Student: What are we starting from?

Tutor: A nanobody against an NlpC/P60 domain-containing protein from Verrucomicrobiota. Every structure and binding effect here is a model's prediction, and nothing has been measured.

Student: These are the sequences, numbered sequentially rather than by an antibody scheme.

Target: MNAPVSVQRAIWAANQLRTKPYRFGGGHKTFHDNAYDCSGTVSYALAGAGLVSVPLSSKEFRAFGSRGPGKWITVYARNGHTFAIIAGLRLDTTSPHNPSRRWAPRWQPTERTPRGFEARHPFGL

Starting binder: QVQLQESGGGLVQPGGSLRLSCAASGSTSSILMTGWYRQPPGKQREWVATILSTGYTFYADSVKGRFAISRDNAKNTVYLQMNDLKPEDTAVYYCNAITSEEDSWGQGTQVTVSS

Backbone model:
Amino acid sequence: MNAPVSVQRAIWAANQLRTKPYRFGGGHKTFHDNAYDCSGTVSYALAGAGLVSVPLSSKEFRAFGSRGPGKWITVYARNGHTFAIIAGLRLDTTSPHNPSRRWAPRWQPTERTPRGFEARHPFGL
Amino acid sequence: QVQLQESGGGLVQPGGSLRLSCAASGSTSSILMTGWYRQPPGKQREWVATILSTGYTFYADSVKGRFAISRDNAKNTVYLQMNDLKPEDTAVYYCNAITSEEDSWGQGTQVTVSS
């Protein structure tokens, strides 16, 4: 099954961040930064897909796009944290398995409960 | 840790076919996506195709319709079926596996398309 090109581009953008450390406020002055926080990470991936033009905060992601889960991309946001599900894989900045890199942008299984998060998706995705 | 070994490269005439294999060992259940990349002579490495653990596949525009990526979970192997090969497909092909903690790369296999 072929996903839309925008989904492919979001995955490619996210893959560029897997070498970057976590920093509160990272990725918010411009998309290109040396470190990223939770919403900066999601903003970067969506920017690669052409789905946002400026970085969004976790609070701003609560109003992003359309309500509810998307077919291909869902952004889960609450005040203080944001993560995304892209093509069934989770893009998040928490790591249960690497204590020296506990907080960093990475792909993870979808095993994070969305309880307490607003679900949002880009139009058509 | 995940270790990858490519195989299936070789010399083939234009219009021919090859199937590359990327055999994974180690913590293979932790793989979230596997991709194929290639490095043509004198050029930068470029992305070719990706398969996600969810089964979705993605292709570079230059190979769409000619290449197909697939996975055999019983053998922990990802394949790249390359059809209608062209001289510009000549490259060293690498597979890459991404987990939540790290990337793994194979050593590469040479594909040469020449008459």

How does the binder sit?

Tutor: Its CDR1 lies against target I11, L89 and W107 to P109. CDR2 covers the target's N-terminus and the area around A87, framework W47 meets target Q8 and W12, and CDR3 reaches target R18 and R106. The best design so far is our incumbent.

Student: What about mutating the binder's T to S at position 54, T to M at position 57 and E to L at position 101? T54 hydrogen-bonds to target A87 and rests on G88 and L89; the others only graze the target.

Tutor: This variant is predicted to impair binding. S54 keeps the bond but loses the packing, so the missing methyl may matter, though three mutations share the result.

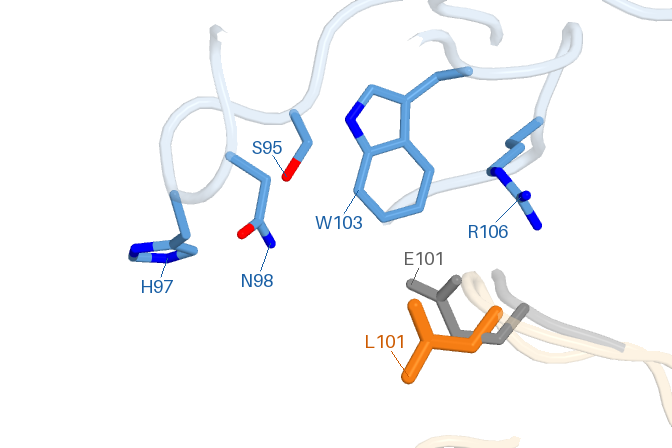
E101L near target H97 and R106, with the old side chain gray, the new orange and target residues blue. Here and below, any dashes link polar atoms that lie close in one sampled model; only those that persist from model to model count as bonds in the text.

Student: And T to H at position 57, F to Q at position 58 and E to L at position 101? F58 touches target A3, Q8 and I11.

Tutor: Binding is predicted to be greatly impaired. H57 gains hydrogen bonds to target M1 and N2, but Q58 retains only Q8, probably leaving hydrophobic surface poorly covered.

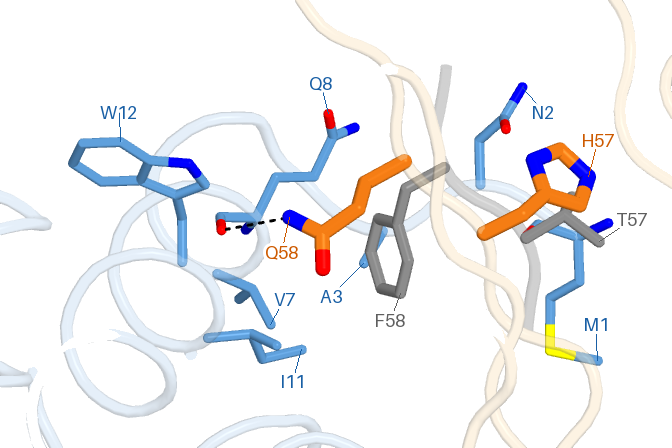
F58Q and T57H near target M1, N2, Q8 and I11.

Student: What of S to G at position 53, Y to F at position 59 and D to S at position 103? The first two brush target L89 and Q8, respectively; D103 forms a salt bridge with R18.

Tutor: They are predicted to impair binding severely, with no reliable placement of the binder. Removing the charge pair is one possible cause.

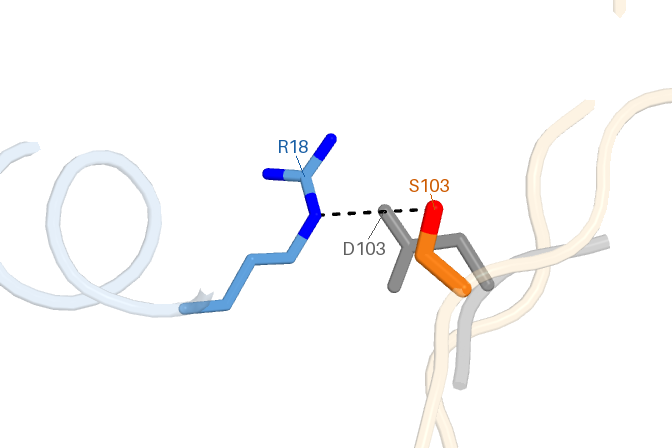
D103S beside target R18.

Student: How about Y to S at position 59, I to Y at position 98 and S to P at position 100? Y59 skims target Q8, I98 touches R18, and S100 contacts R106 and Q108.

Tutor: This is predicted to improve binding, and all three enter the incumbent. Y98 lies against target R18, R106 and W107, hydrogen-bonding to R106 and the W107 backbone. P100 keeps the backbone bond to R106 and may stiffen CDR3, while S59 makes no lasting contact. Tyrosine plausibly helps, but is not isolated here.

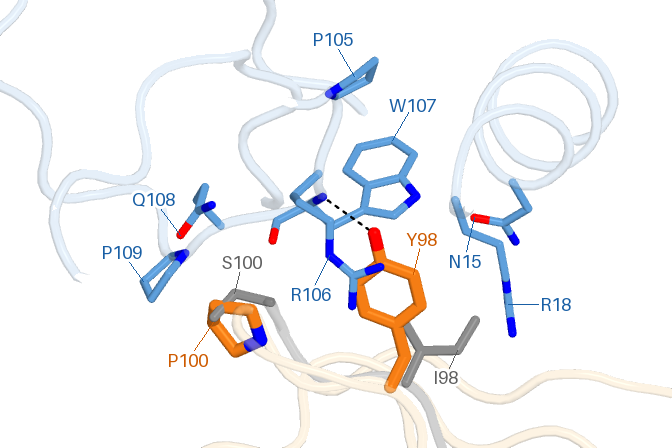
I98Y and S100P near target R18, R106 and W107.

Student: Then N to D at position 96, Y to W at position 98 and P to Y at position 100? N96 now hydrogen-bonds to target R18, and the other two to R106.

Tutor: The prediction is sharply impaired binding. All those bonds disappear, and W98 touches target N15 and R18 instead. Bulkier rings may not fit the same arrangement.

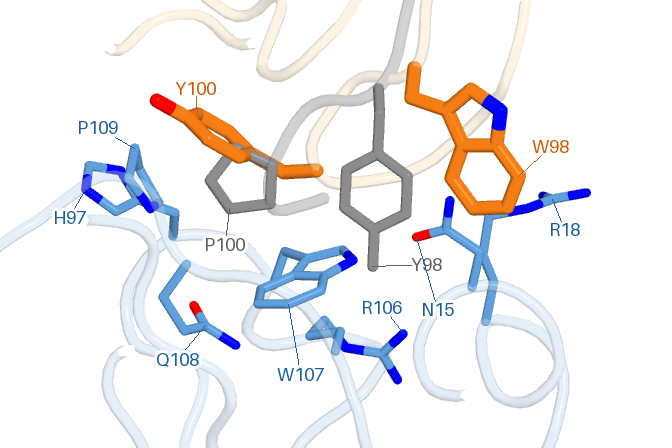
Y98W and P100Y near target R18, H97 and R106.

Student: Consider M to L at position 33, Y to F at position 56 and Y to L at position 98. M33 and Y98 both touch target W107; Y56 touches M1, W72 and A87.

Tutor: Together they are predicted to impair binding heavily. No dependable complex emerges, so contacts cannot tell us why.

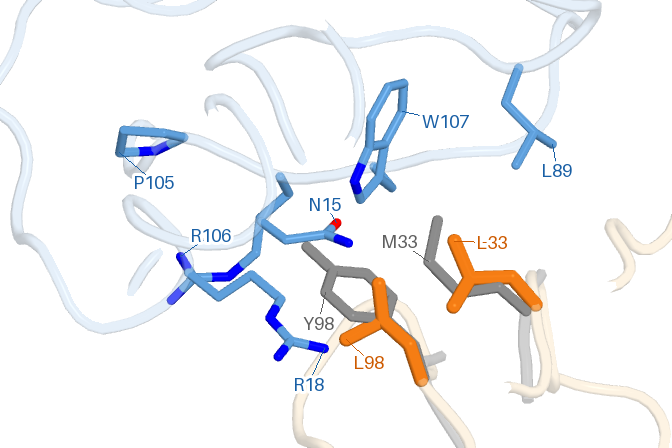
Y98L and M33L near target R18 and W107.

Student: What about S to I at position 53, T to I at position 57 and Y to E at position 98? Only Y98 has substantial contacts, with target R18, R106 and W107.

Tutor: Predicted binding is greatly impaired. E98 forms salt bridges with both arginines, but binder N96 loses target R18 and binder D103 loses R106. The new acid may merely compete with its neighbors.

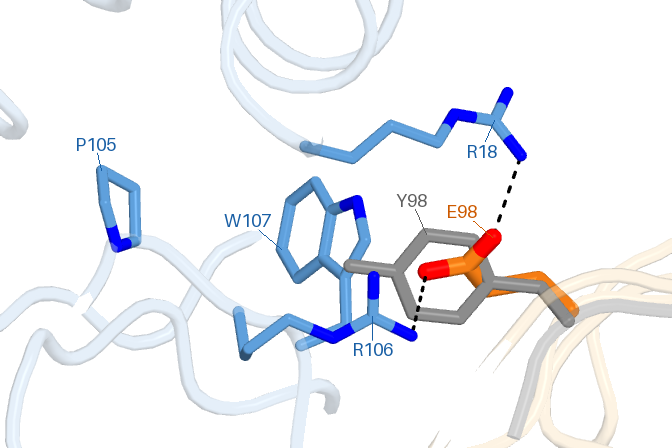
Y98E near target R18 and R106.

Student: And T to I at position 28, S to R at position 53 and Y to L at position 98? T28 has no stable partner, S53 grazes target L89, and Y98 bridges R18, R106 and W107.

Tutor: These are predicted to impair binding badly. L98 keeps only target R18, and binder L32 loses L89, Q108 and P109, suggesting the disturbance reaches CDR1.

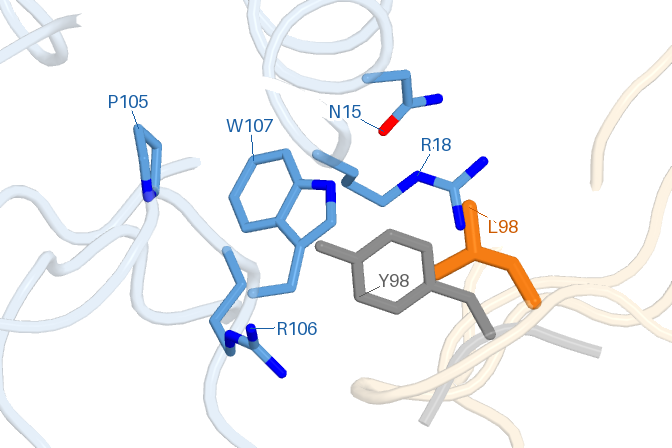
Y98L near target R18, R106 and W107.

Student: Suppose we take L to I at position 32, L to S at position 52 and Y to M at position 98. Both leucines touch target L89; L32 and Y98 share W107.

Tutor: A large impairment of binding is predicted. The binder shifts, I32 retains only target W107, and CDR3 loses backbone bonds to R106. Altered shapes at both sites may unseat it.

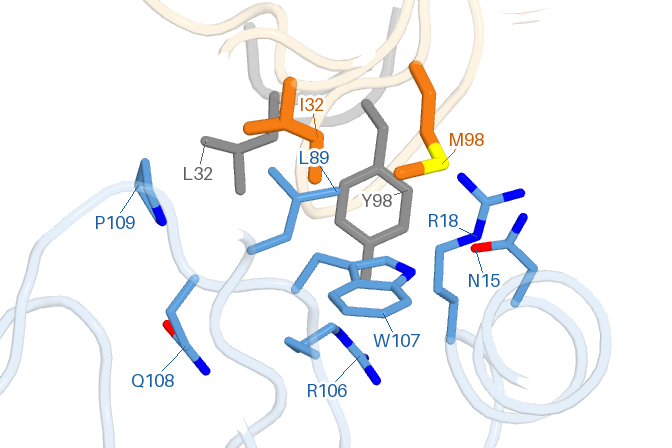
Y98M and L32I near target R18, L89 and W107.

Student: What about L to I at position 32, F to V at position 58 and Y to W at position 98? L32 and Y98 meet target W107, while F58 covers Q8 and I11.

Tutor: That combination is predicted to impair binding severely. Its placement is too uncertain to blame any one mutation.

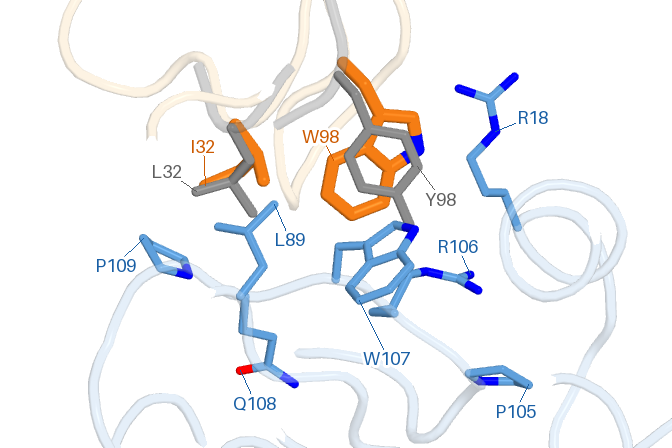
Y98W and L32I near target L89, R106 and W107.

Student: And Y to L at position 98 alone, where the tyrosine bonds to target R106 and W107?

Tutor: By itself it is predicted to impair binding greatly. Leucine still touches target R18 and W107, but its side chain cannot hydrogen-bond. Binder N96, T99 and P100 also lose bonds to the arginines, so tyrosine seems to organize the loop.

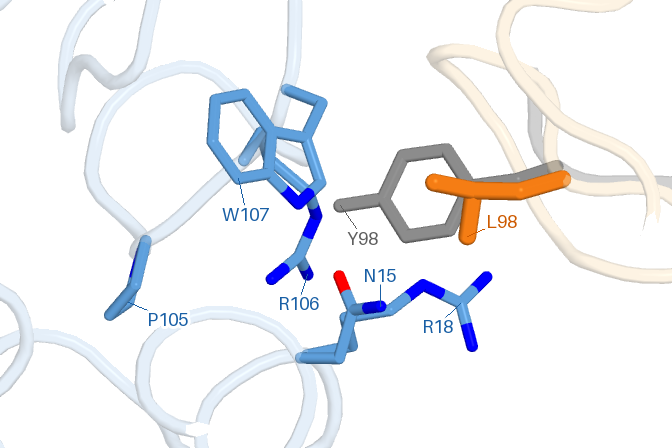
Y98L beside target R18, R106 and W107.

Student: What of Y to F at position 56 alone? Y56 rests on target M1, W72 and A87.

Tutor: It is predicted to improve binding and joins the incumbent. F56 keeps target M1 and A87; binder E102 gains a backbone bond to R106 while Y98 loses its own bond there. This largely nonpolar patch may prefer a ring without a hydroxyl.

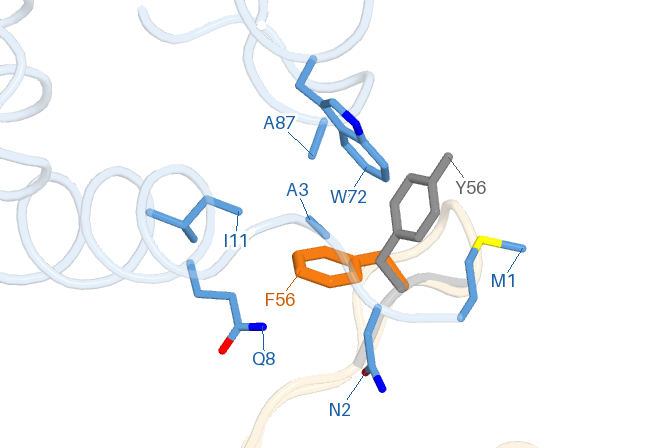
Y56F near target M1, W72 and A87.

Student: How about F to L at position 56, Y to F at position 98 and D to L at position 103? F56 touches target M1 and A87, Y98 bonds to W107, and D103 pairs with R18 and R106.

Tutor: The model predicts strongly impaired binding. L56 still finds nonpolar partners, but F98 loses target R106 and W107, and both salt bridges vanish. Stripping CDR3's polar groups is the likelier cause.

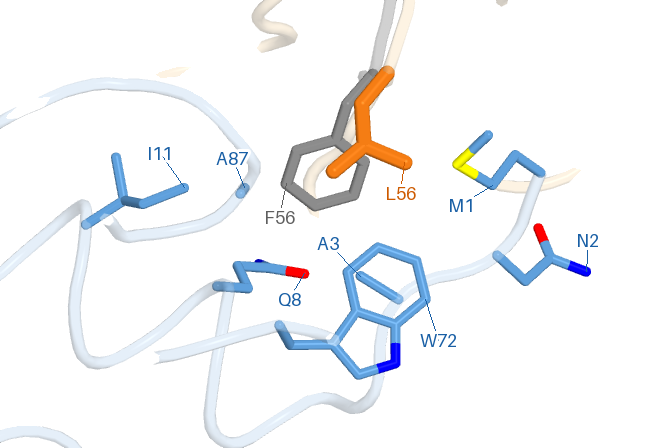
F56L near target M1, A3 and W72.

Student: Then T to Y at position 57, F to I at position 58 and E to R at position 102? T57 and E102 use their backbones to bond target M1 and R106, respectively; F58 covers Q8 and I11.

Tutor: These are predicted to improve binding, so the incumbent takes all three. Y57 packs against and bonds to target N2, I58 adds W12, and R102 keeps the backbone bond. Better coverage of the target's helix may contribute.

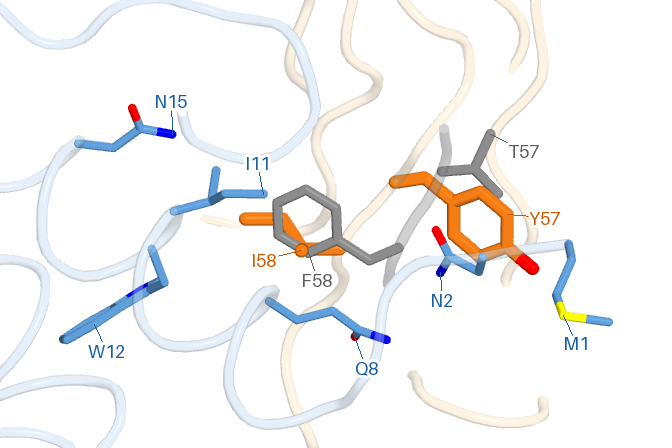
F58I and T57Y near target N2, I11 and W12.

Student: And I to K at position 58, now touching target Q8, I11 and W12?

Tutor: Lysine is predicted to impair binding greatly. It keeps only W12, and binder T54 and Y57 lose hydrogen bonds. A charge probably suits this hydrophobic face poorly.

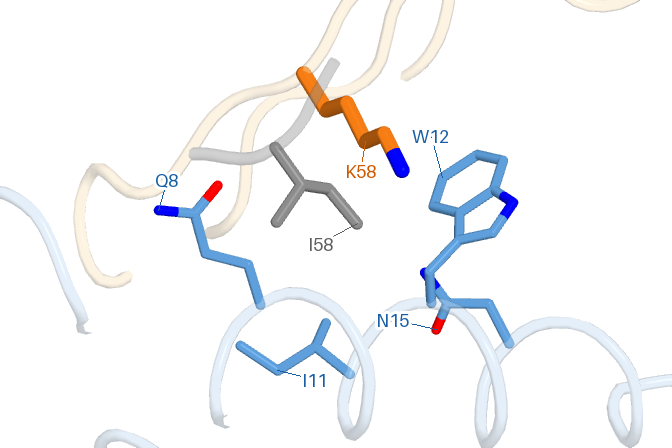
I58K near target Q8, I11 and W12.

Student: What about Y to Q at position 98, whose ring lies among target R18, R106 and W107?

Tutor: Binding is predicted to be impaired. Q98 bonds to target N15 and touches R18, but loses R106 and W107. Polarity alone apparently cannot replace tyrosine's shape and reach.

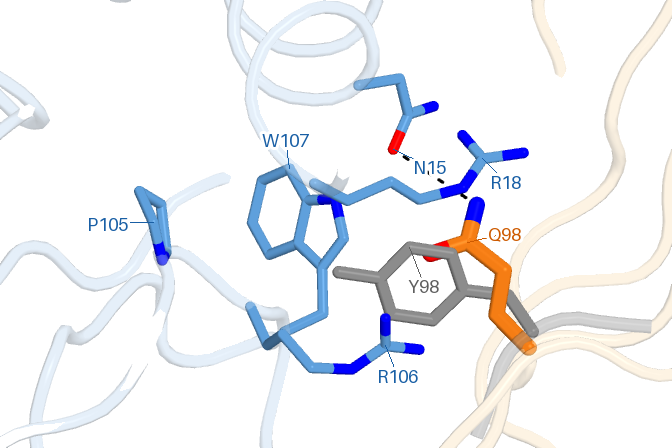
Y98Q near target N15, R18 and W107.

Student: And I to F at position 58, against target Q8, I11 and W12?

Tutor: The reversal is predicted to impair binding. F58 misses W12, suggesting branched isoleucine fits this helix better than a flat ring.

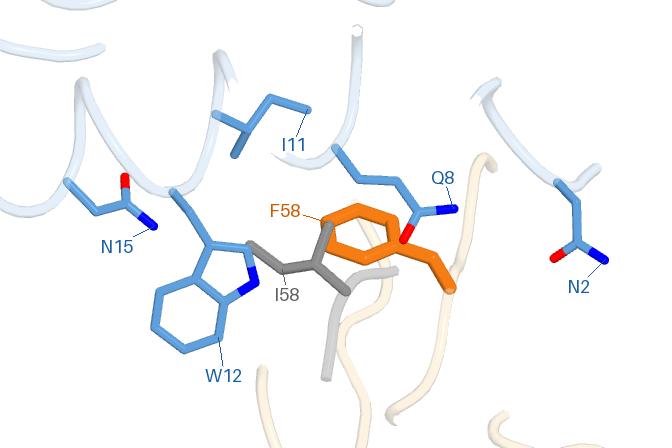
I58F near target Q8, I11 and W12.

Student: What of L to F at position 52, Y to F at position 57 and D to E at position 103? L52 touches target I11 and L89, Y57 bonds to N2, and D103 pairs with both arginines.

Tutor: They are predicted to impair binding substantially. F52 adds target A87 and W107, but F57 loses N2 and E103 loses R106. The extra packing may not repay those polar losses.

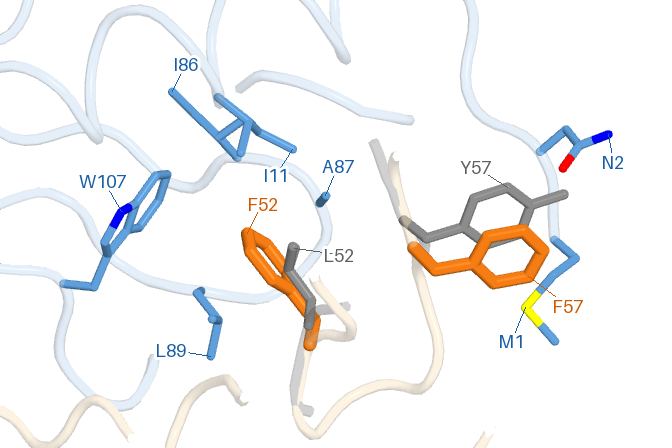
L52F and Y57F near target N2, I11 and L89.

Student: Which design is best overall?

Tutor: The incumbent, carrying F56, Y57, I58, S59, Y98, P100 and R102. Its interface is confidently modelled, and it is predicted to bind far better than the start.

Final binder: QVQLQESGGGLVQPGGSLRLSCAASGSTSSILMTGWYRQPPGKQREWVATILSTGFYISADSVKGRFAISRDNAKNTVYLQMNDLKPEDTAVYYCNAYTPERDSWGQGTQVTVSS

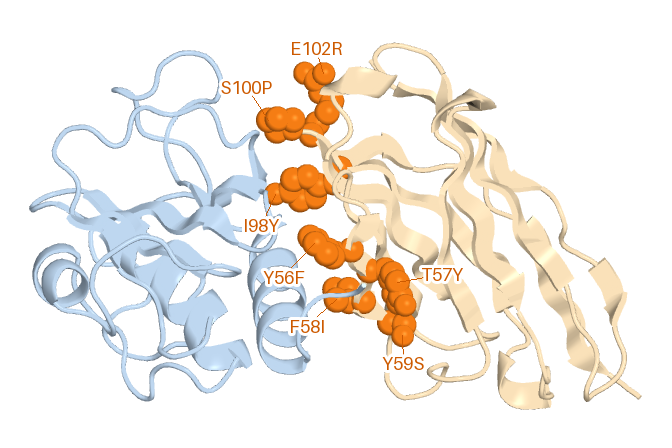
The final complex, with the target pale blue, the binder pale orange and changed side chains as orange spheres.

Student: So what does this target want?

Tutor: The predictions favor tyrosine at binder position 98, combining ring packing and hydrogen bonds among target R18, R106 and W107. They favor isoleucine at 58 against target I11 and W12, and phenylalanine at 56 near A87. With less isolated evidence, they support keeping binder D103 and N96 for the arginines, L32 and L52 on target L89, T54 bonded to A87, and CDR3's backbone bonds to R106. They disfavor lysine at 58, replacing Y98, and gaining contacts at the expense of that polar network.